Fitting a nanobody to the strands of a DUF2187 protein

A site built largely from beta strands poses two chemical problems at once. Its exposed backbone needs hydrogen-bond partners at the right spacing, while its side chains mix greasy groups that favor burial with charges that favor water or an opposite charge. Here a nanobody faces such a site on a DUF2187 domain-containing protein. Every structure and binding effect below is a computational prediction, with no laboratory measurement behind it.

The target: MPKLKVGDMVEIQDRAGAEQYTTEGQHCLVIETGTVFMNGDGQFLQTLRLQDPCGDEFFILSRQVKLIKNGGMNK

The starting nanobody: QVQLQESGGGLVMTGGSLRLSCAVSGRTRSVFAAAWFRQAPGKEREFVSGMLVHQEIGYSADSVKDRFTISRDKTKNTVYLQMNSLKPEDTAVYYCAALTRPIDGLLIRPEEYDYWGQGTQVTVSS

Folding the sequences together gives this model.
């Protein structure tokens, strides 16, 4: 799965864990990213801070969204 | 800005159980990760258990993973540490810590956490 970056637009596919903040189908802007290792075992998660159209922010995993518009920082 | 307050510490016999609570206040929706660390006198602060708060994905240090479980209550903005089968070597001051942004790195490092509680003493007697 390609790594999401700041500036990308994404659509929520699975709101699990963020039920208070978003719903499936919502378009959000990626405003921060991080790849965290939970411990030293090599298990990692790509994590995001997203901003909805109202400017509200929340955290979600990259596997819970899909890219709908590239942020234009390629090349 | 986030404030953390631990509670639930105390004296317990070997083999006993305690549940620590970490009440989170302030900009609570901005908390990305929360963790418990502990420090015994003369020792460095060590990671105990942590979680990605929104997704409730938890992990614990190998030395405690079969005995300690981290969890949270979304409605109370509270993170818990359930400690079972306590041993004298678990005696320490337990600290709650929070991180308010995604990072590239290891969530077991105390240097990654920006907010800390004052700590709660846990004493496990023989």

Residues are numbered sequentially along each chain, without an antibody numbering scheme. All substitutions are in the binder, and each mutant is made from and compared with the running best, initially the starting nanobody.

1. If we make P102Y, do we lose affinity? Yes, predicted affinity falls sharply. The binder's P102, in CDR3, sits against target E32, T33 and F59, and with tyrosine there the model finds no convincing pose. A compact, rigid ring probably suits this spot better than a bulky aromatic one.

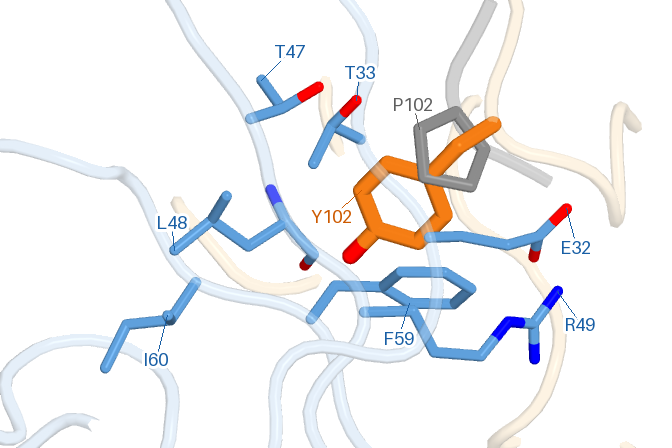
P102Y laid onto the earlier pose near target E32, T33 and F59, with the old side chain gray, the new one orange and target residues blue. The close-ups each come from a single predicted structure, whose polar contacts are dashed; the description keeps to bonds found in a majority of the models.

2. Do S30P, H54Q and Q55L reduce the binder's affinity? No, predicted affinity rises, and this becomes the running best. In CDR1, proline rests on target F59, which serine only grazed. In CDR2, Q54 keeps histidine's packing on target Y21 and F59 and adds hydrogen bonds to the backbone of G17 and F59. L55 gives up glutamine's bond to that F59 backbone but covers target G17, F59, I60 and L61. Binder R29 also trades its packing on target Y21 for a salt bridge with E57. Polar 54 and greasy 55 look complementary, though no substitution can take sole credit.

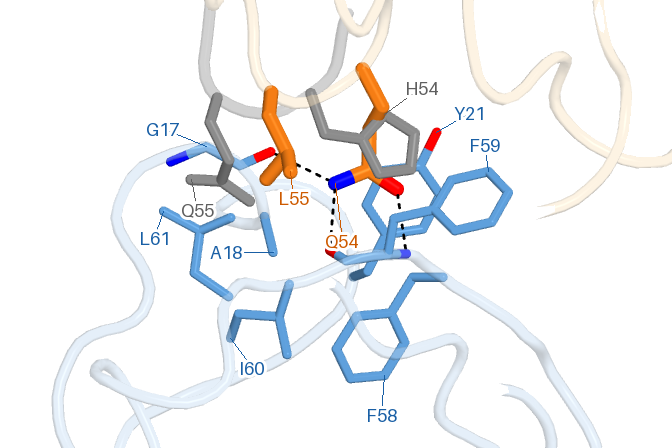
Q55L and H54Q with target G17, Y21, F59, I60 and L61.

3. What's the likely effect of P30H, Y59W and D104H? Likely no real change in binding, so the running best stands. In CDR2, W59 still lies on target M38 and bonds to its backbone, while CDR3's H104 keeps aspartate's bond to the target's T35 backbone. However, H30 only skims target F59, and binder R29 loses its bridge to target E57. Gains and losses may cancel.

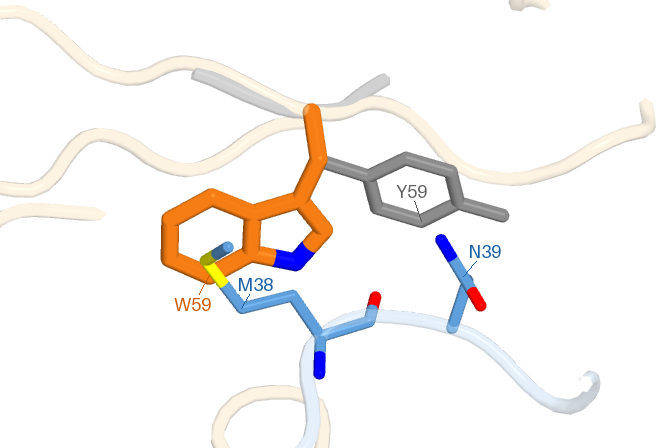
Y59W beside target M38 and N39.

4. Does R109D do anything to binding at all? Yes, it strengthens predicted binding, and we carry it forward. Neither residue at this CDR3 position makes a lasting target contact. Elsewhere, binder R29 settles against target R49, and binder L52 replaces L107 against target V36. The charge reversal may act indirectly on the loop, but the contacts don't explain the gain.

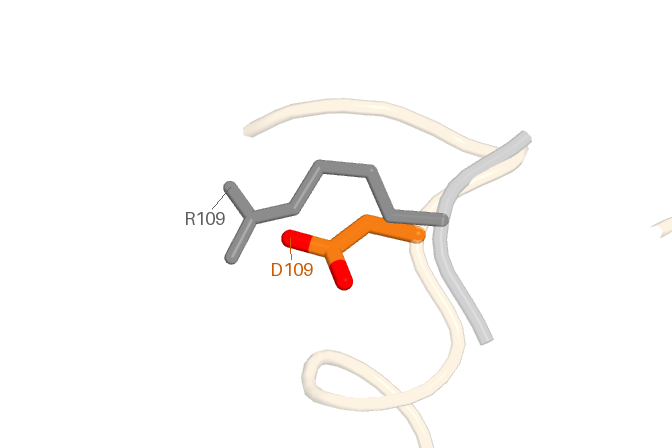
R109D, with no target residue close enough to draw.

5. Briefly: L55Y, Y59L and L106I, and binding? They impair it in the model. Y55 adds hydrogen bonds to target Q64 and the L61 backbone but leaves target F59, and binder L52 and I57 lose target V36 and L45, respectively. L59 and I106 retain their predecessors' partners. The new polar bonds may not repay the lost hydrophobic packing.

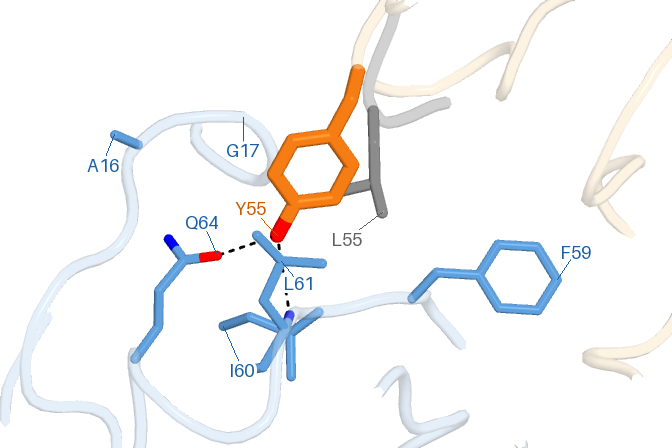
L55Y among target G17, F59, I60, L61 and Q64.

6. If we make L52W, Y59T and R101H, do we lose affinity? Yes, computed affinity falls a long way. Binder L52, in CDR2, covers target V36 and M38, whereas tryptophan abandons both for L45, T47, F59, I60 and L61. T59 loses target N39, and H101, like the arginine it replaces, is barely in contact. The large ring may be a misfit despite its many neighbors, though the three changes can't be separated.

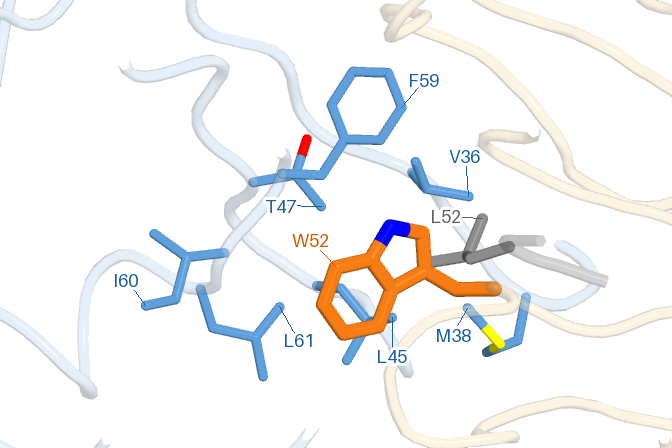
L52W with target V36, M38, L45, T47 and F59.

7. Do R29H, P30I and V31S reduce the binder's affinity? Yes, modelled affinity decreases. In the running best, R29 forms salt bridges with target E32 and E57, despite the like charge of nearby R49, and P30 rests on target F59. None of the three new CDR1 residues holds a steady contact. Histidine, shorter and mostly uncharged, is probably a poor stand-in for arginine between two acids.

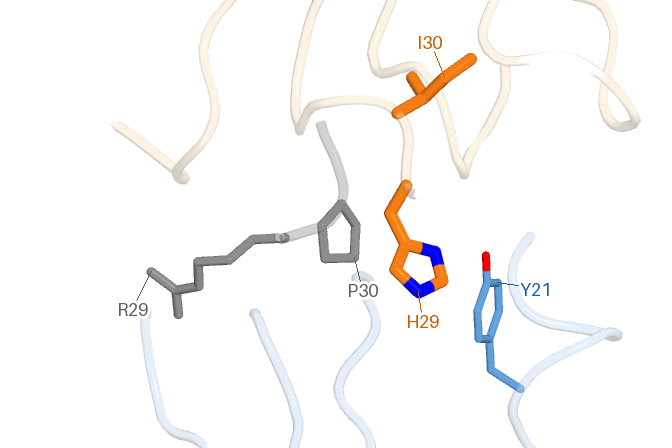
R29H and P30I near target Y21, with the old binder laid onto the new pose.

8. What's the likely effect of Y59P, D104L and G105N? Likely a large loss in binding, with no reliable pose. Binder G105 normally pairs its backbone with target T35 and F37, D104 bonds to the T35 backbone, and Y59 covers target M38 and N39. Leucine's side chain cannot hydrogen-bond, asparagine is less flexible than glycine, and proline may distort CDR2, so any could contribute.

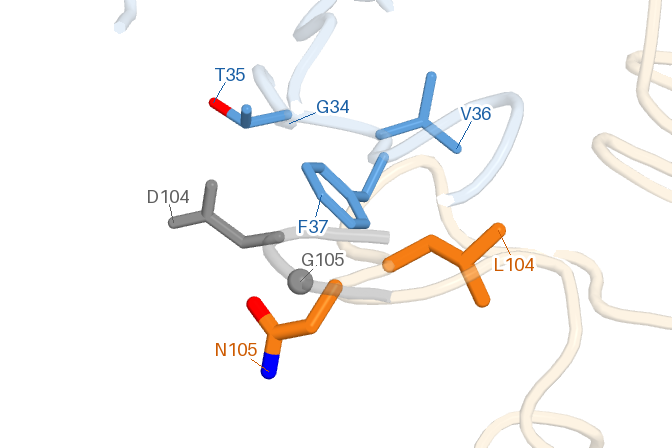
G105N and D104L along target G34, T35, V36 and F37.

9. Do P30S, P102A and L107G do anything to binding at all? Yes, they greatly weaken predicted binding. All three shrink a side chain. S30 loosens its hold on target F59, and A102 keeps target E32 but loses T33 and F59. In CDR3, G107 loses both leucine's packing on target M38 and its backbone bond with F37. That pairing may depend on a side chain holding the loop in place.

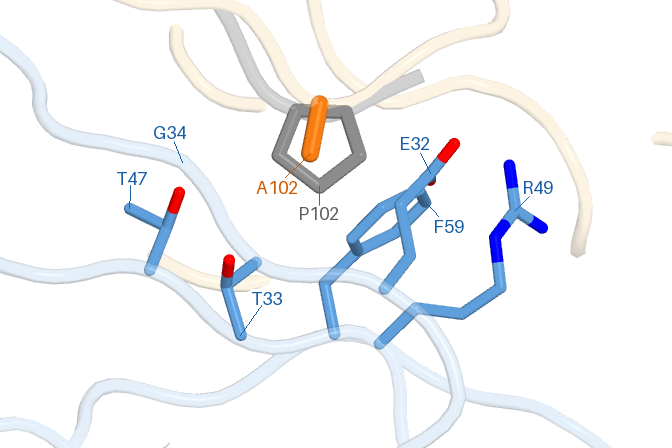
P102A with target E32, T33 and F59.

10. Briefly: L55G, Y59E and L106I, and binding? They impair it badly in the model, and the pose shifts. G55 makes backbone hydrogen bonds to target A16 and Q64 but surrenders leucine's packing, and binder R29 loses its bridge to target E32. E59 adds a bond to target N39, and I106 stays on target F37. As with L55Y, new hydrogen bonds seem a poor exchange for greasy contact.

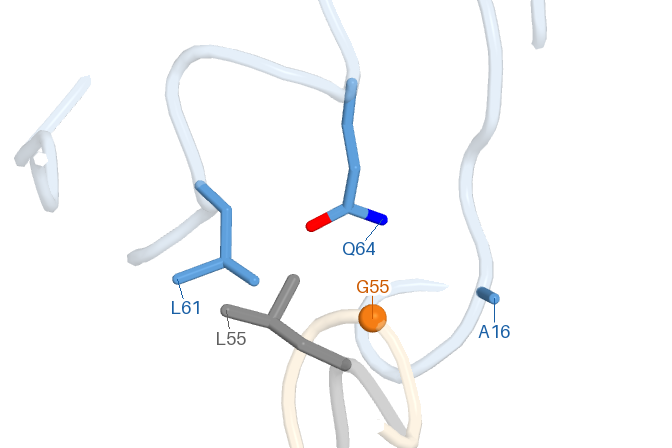
L55G near target A16, L61 and Q64, with the old binder laid onto the new pose.

11. If we make I57V, do we lose affinity? Yes, predicted affinity falls. This CDR2 isoleucine spans target M38 and L45, while valine, one carbon shorter, reaches only L45. With nothing else substituted, the likely lesson is that even a little hydrophobic reach counts here.

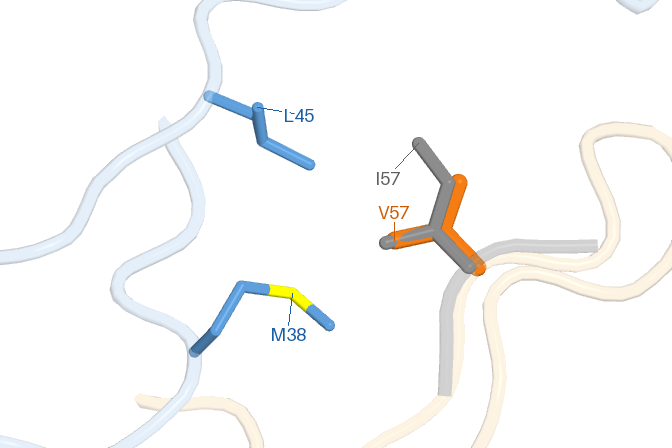
I57V with target M38 and L45.

12. Does I108L reduce the binder's affinity? No, computed affinity seems steady, and we keep the running best. This CDR3 isoleucine only brushes target M38, and leucine makes no lasting contact, so there appears to be little to lose.

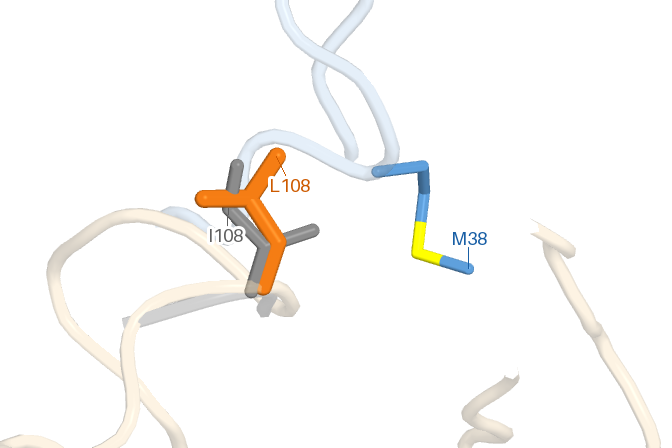
I108L near target M38.

13. What's the likely effect of L106H? Likely no real change in binding, and it isn't carried forward. Histidine lies against target F37 just as this CDR3 leucine does. A more polar ring serving equally well suggests that the position needn't be strictly greasy.

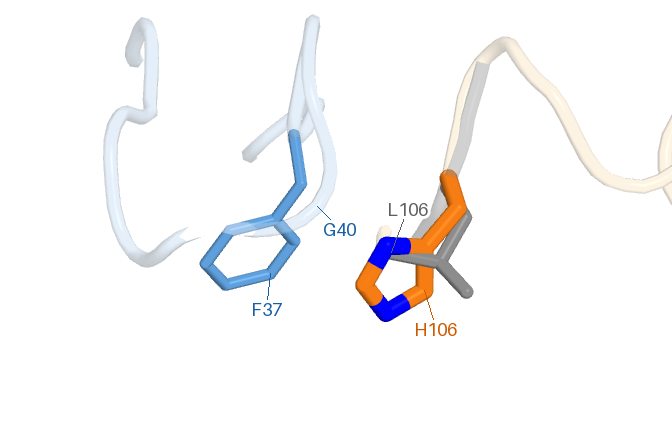
L106H beside target F37 and G40.

14. Does L52H do anything to binding at all? Yes, it weakens predicted binding severely, leaving no credible pose. Leucine here nestles against target V36 and M38, whose side chains offer histidine's nitrogens no good partners. Together with the L52W mutant, this suggests a spot that wants a medium-sized aliphatic group rather than a ring.

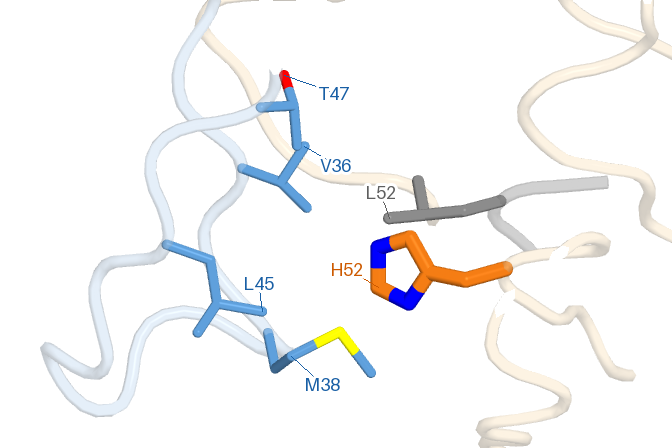
L52H among target V36, M38, L45 and T47.

15. Briefly: F32L, Y59F and G105P, and binding? They impair it heavily in the model, which cannot place the binder with confidence. In CDR1, F32L removes the aromatic ring lying on target T47 and F59, while Y59F removes only a hydroxyl. Proline at 105 lacks a backbone NH, so it probably disrupts the pairing with target T35 and F37, although its effect isn't isolated.

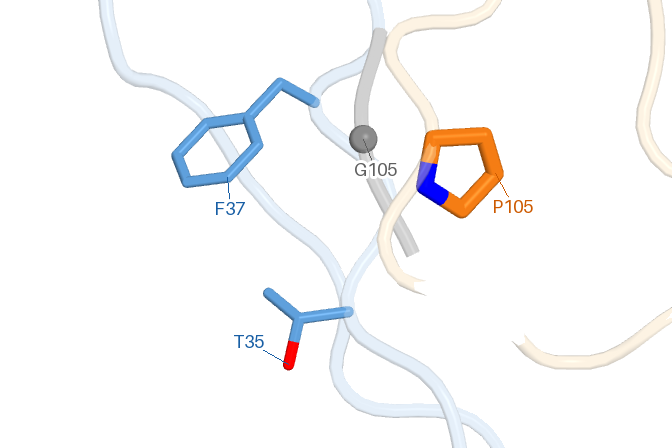
G105P laid onto the earlier pose beside target T35 and F37.

16. If we make F32K, G105N and L106F, do we lose affinity? Yes, predicted affinity drops steeply, and no dependable pose emerges. Lysine brings a charge to the uncharged surface of target T47 and F59. The other two substitutions add bulk where CDR3 runs along target T35 and F37. Either problem could be responsible.

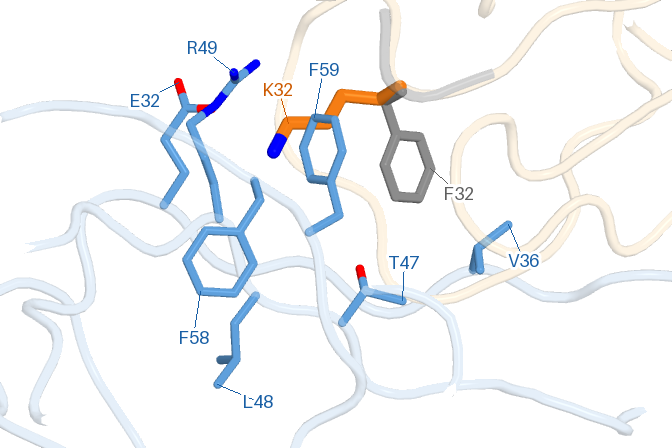
F32K laid onto the earlier pose near target T47, R49 and F59.

17. Do V31Y, F32L and G105W reduce the binder's affinity? Yes, modelled affinity decreases greatly. Yet Y31 still grazes target F59, L32 still meets T47 and F59, and W105 keeps the backbone bonds to T35 and F37. The clearest loss is binder R29's salt bridges to target E32 and E57. The local contacts don't explain a drop this large, though a disturbed CDR1 might.

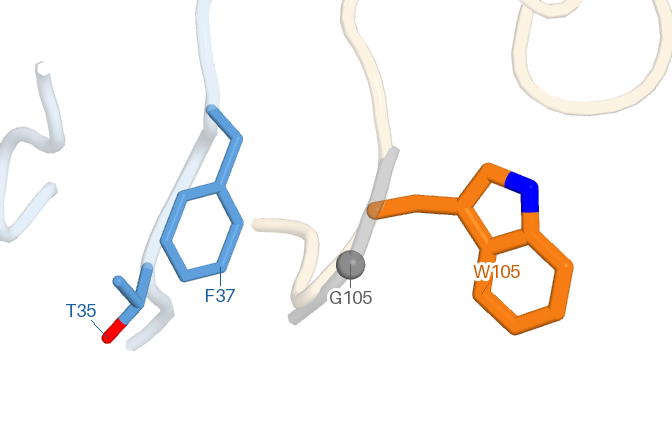
G105W alongside target T35 and F37.

18. What's the likely effect of L99R, T100I and I103L? Likely a gain in binding, and this is the new running best. Within CDR3, position 99 stays out of contact, I100 keeps its backbone bond to target R49, and L103 keeps the backbone pairing with target T35 and the packing on V36. The gains are nearby: binder R101 forms a salt bridge with target E32, and binder P30's backbone bonds to target R49. The trio may seat the loops better, but we can't tell which member matters.

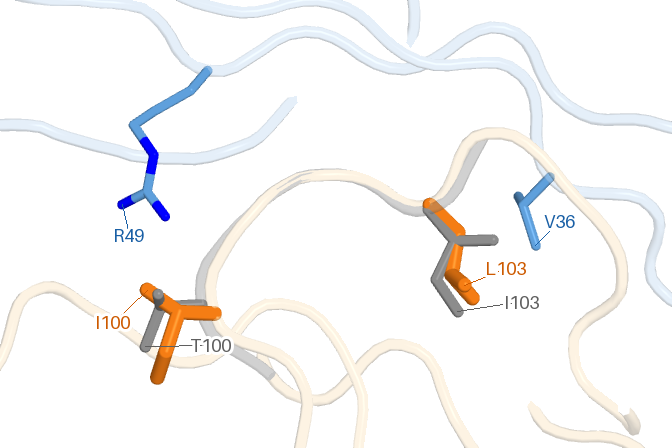
I103L and T100I with target V36 and R49.

19. Does L107R do anything to binding at all? Yes, it weakens predicted binding dramatically. Leucine pairs its backbone with target F37 and packs on M38, whereas arginine only skims V36 through N39. Binder L52 and Y59 also lose target M38, and binder I57 loses target L45. A long, charged side chain seems to unsettle this whole hydrophobic cluster.

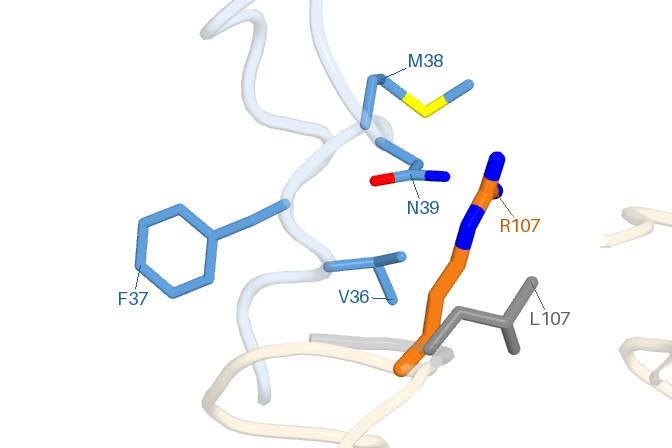
L107R near target V36, F37, M38 and N39.

The overall best is mutant 18, which carries S30P, H54Q, Q55L, L99R, T100I, I103L and R109D. It has a confidently modelled interface and is predicted to bind far better than the starting nanobody.

Its sequence: QVQLQESGGGLVMTGGSLRLSCAVSGRTRPVFAAAWFRQAPGKEREFVSGMLVQLEIGYSADSVKDRFTISRDKTKNTVYLQMNSLKPEDTAVYYCAARIRPLDGLLIDPEEYDYWGQGTQVTVSS

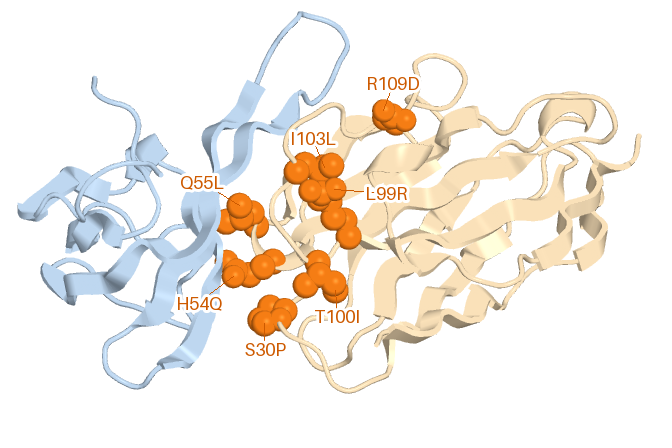
The whole final complex, with the target pale blue, the binder pale orange and the side chains that differ from the start as orange spheres.

What does this target want? The predictions favor a CDR3 whose backbone pairs with target T35 and F37 through binder positions 103, 105 and 107, with compact P102 against target E32, T33 and F59. Glycine is the safest choice at binder 105 and phenylalanine at binder 32, over target T47 and F59, though neither is ever substituted alone.

Around target V36, M38 and L45, they favor aliphatic side chains: leucine at binder 52 and 107, and isoleucine over valine at 57. Near target G17 and F59, the favored pair is a hydrogen-bonding glutamine at 54 and a greasy leucine at 55. Binder arginines at 29 and 101 answer the target's acidic E32, with R29 also reaching E57. Aspartate beats arginine at binder 109 for unclear reasons, while 106 and 108 allow some latitude.

The predictions argue against a bulky ring at binder 102, a polar or oversized ring at 52, arginine or glycine at 107, and trading hydrophobic packing for extra hydrogen bonds.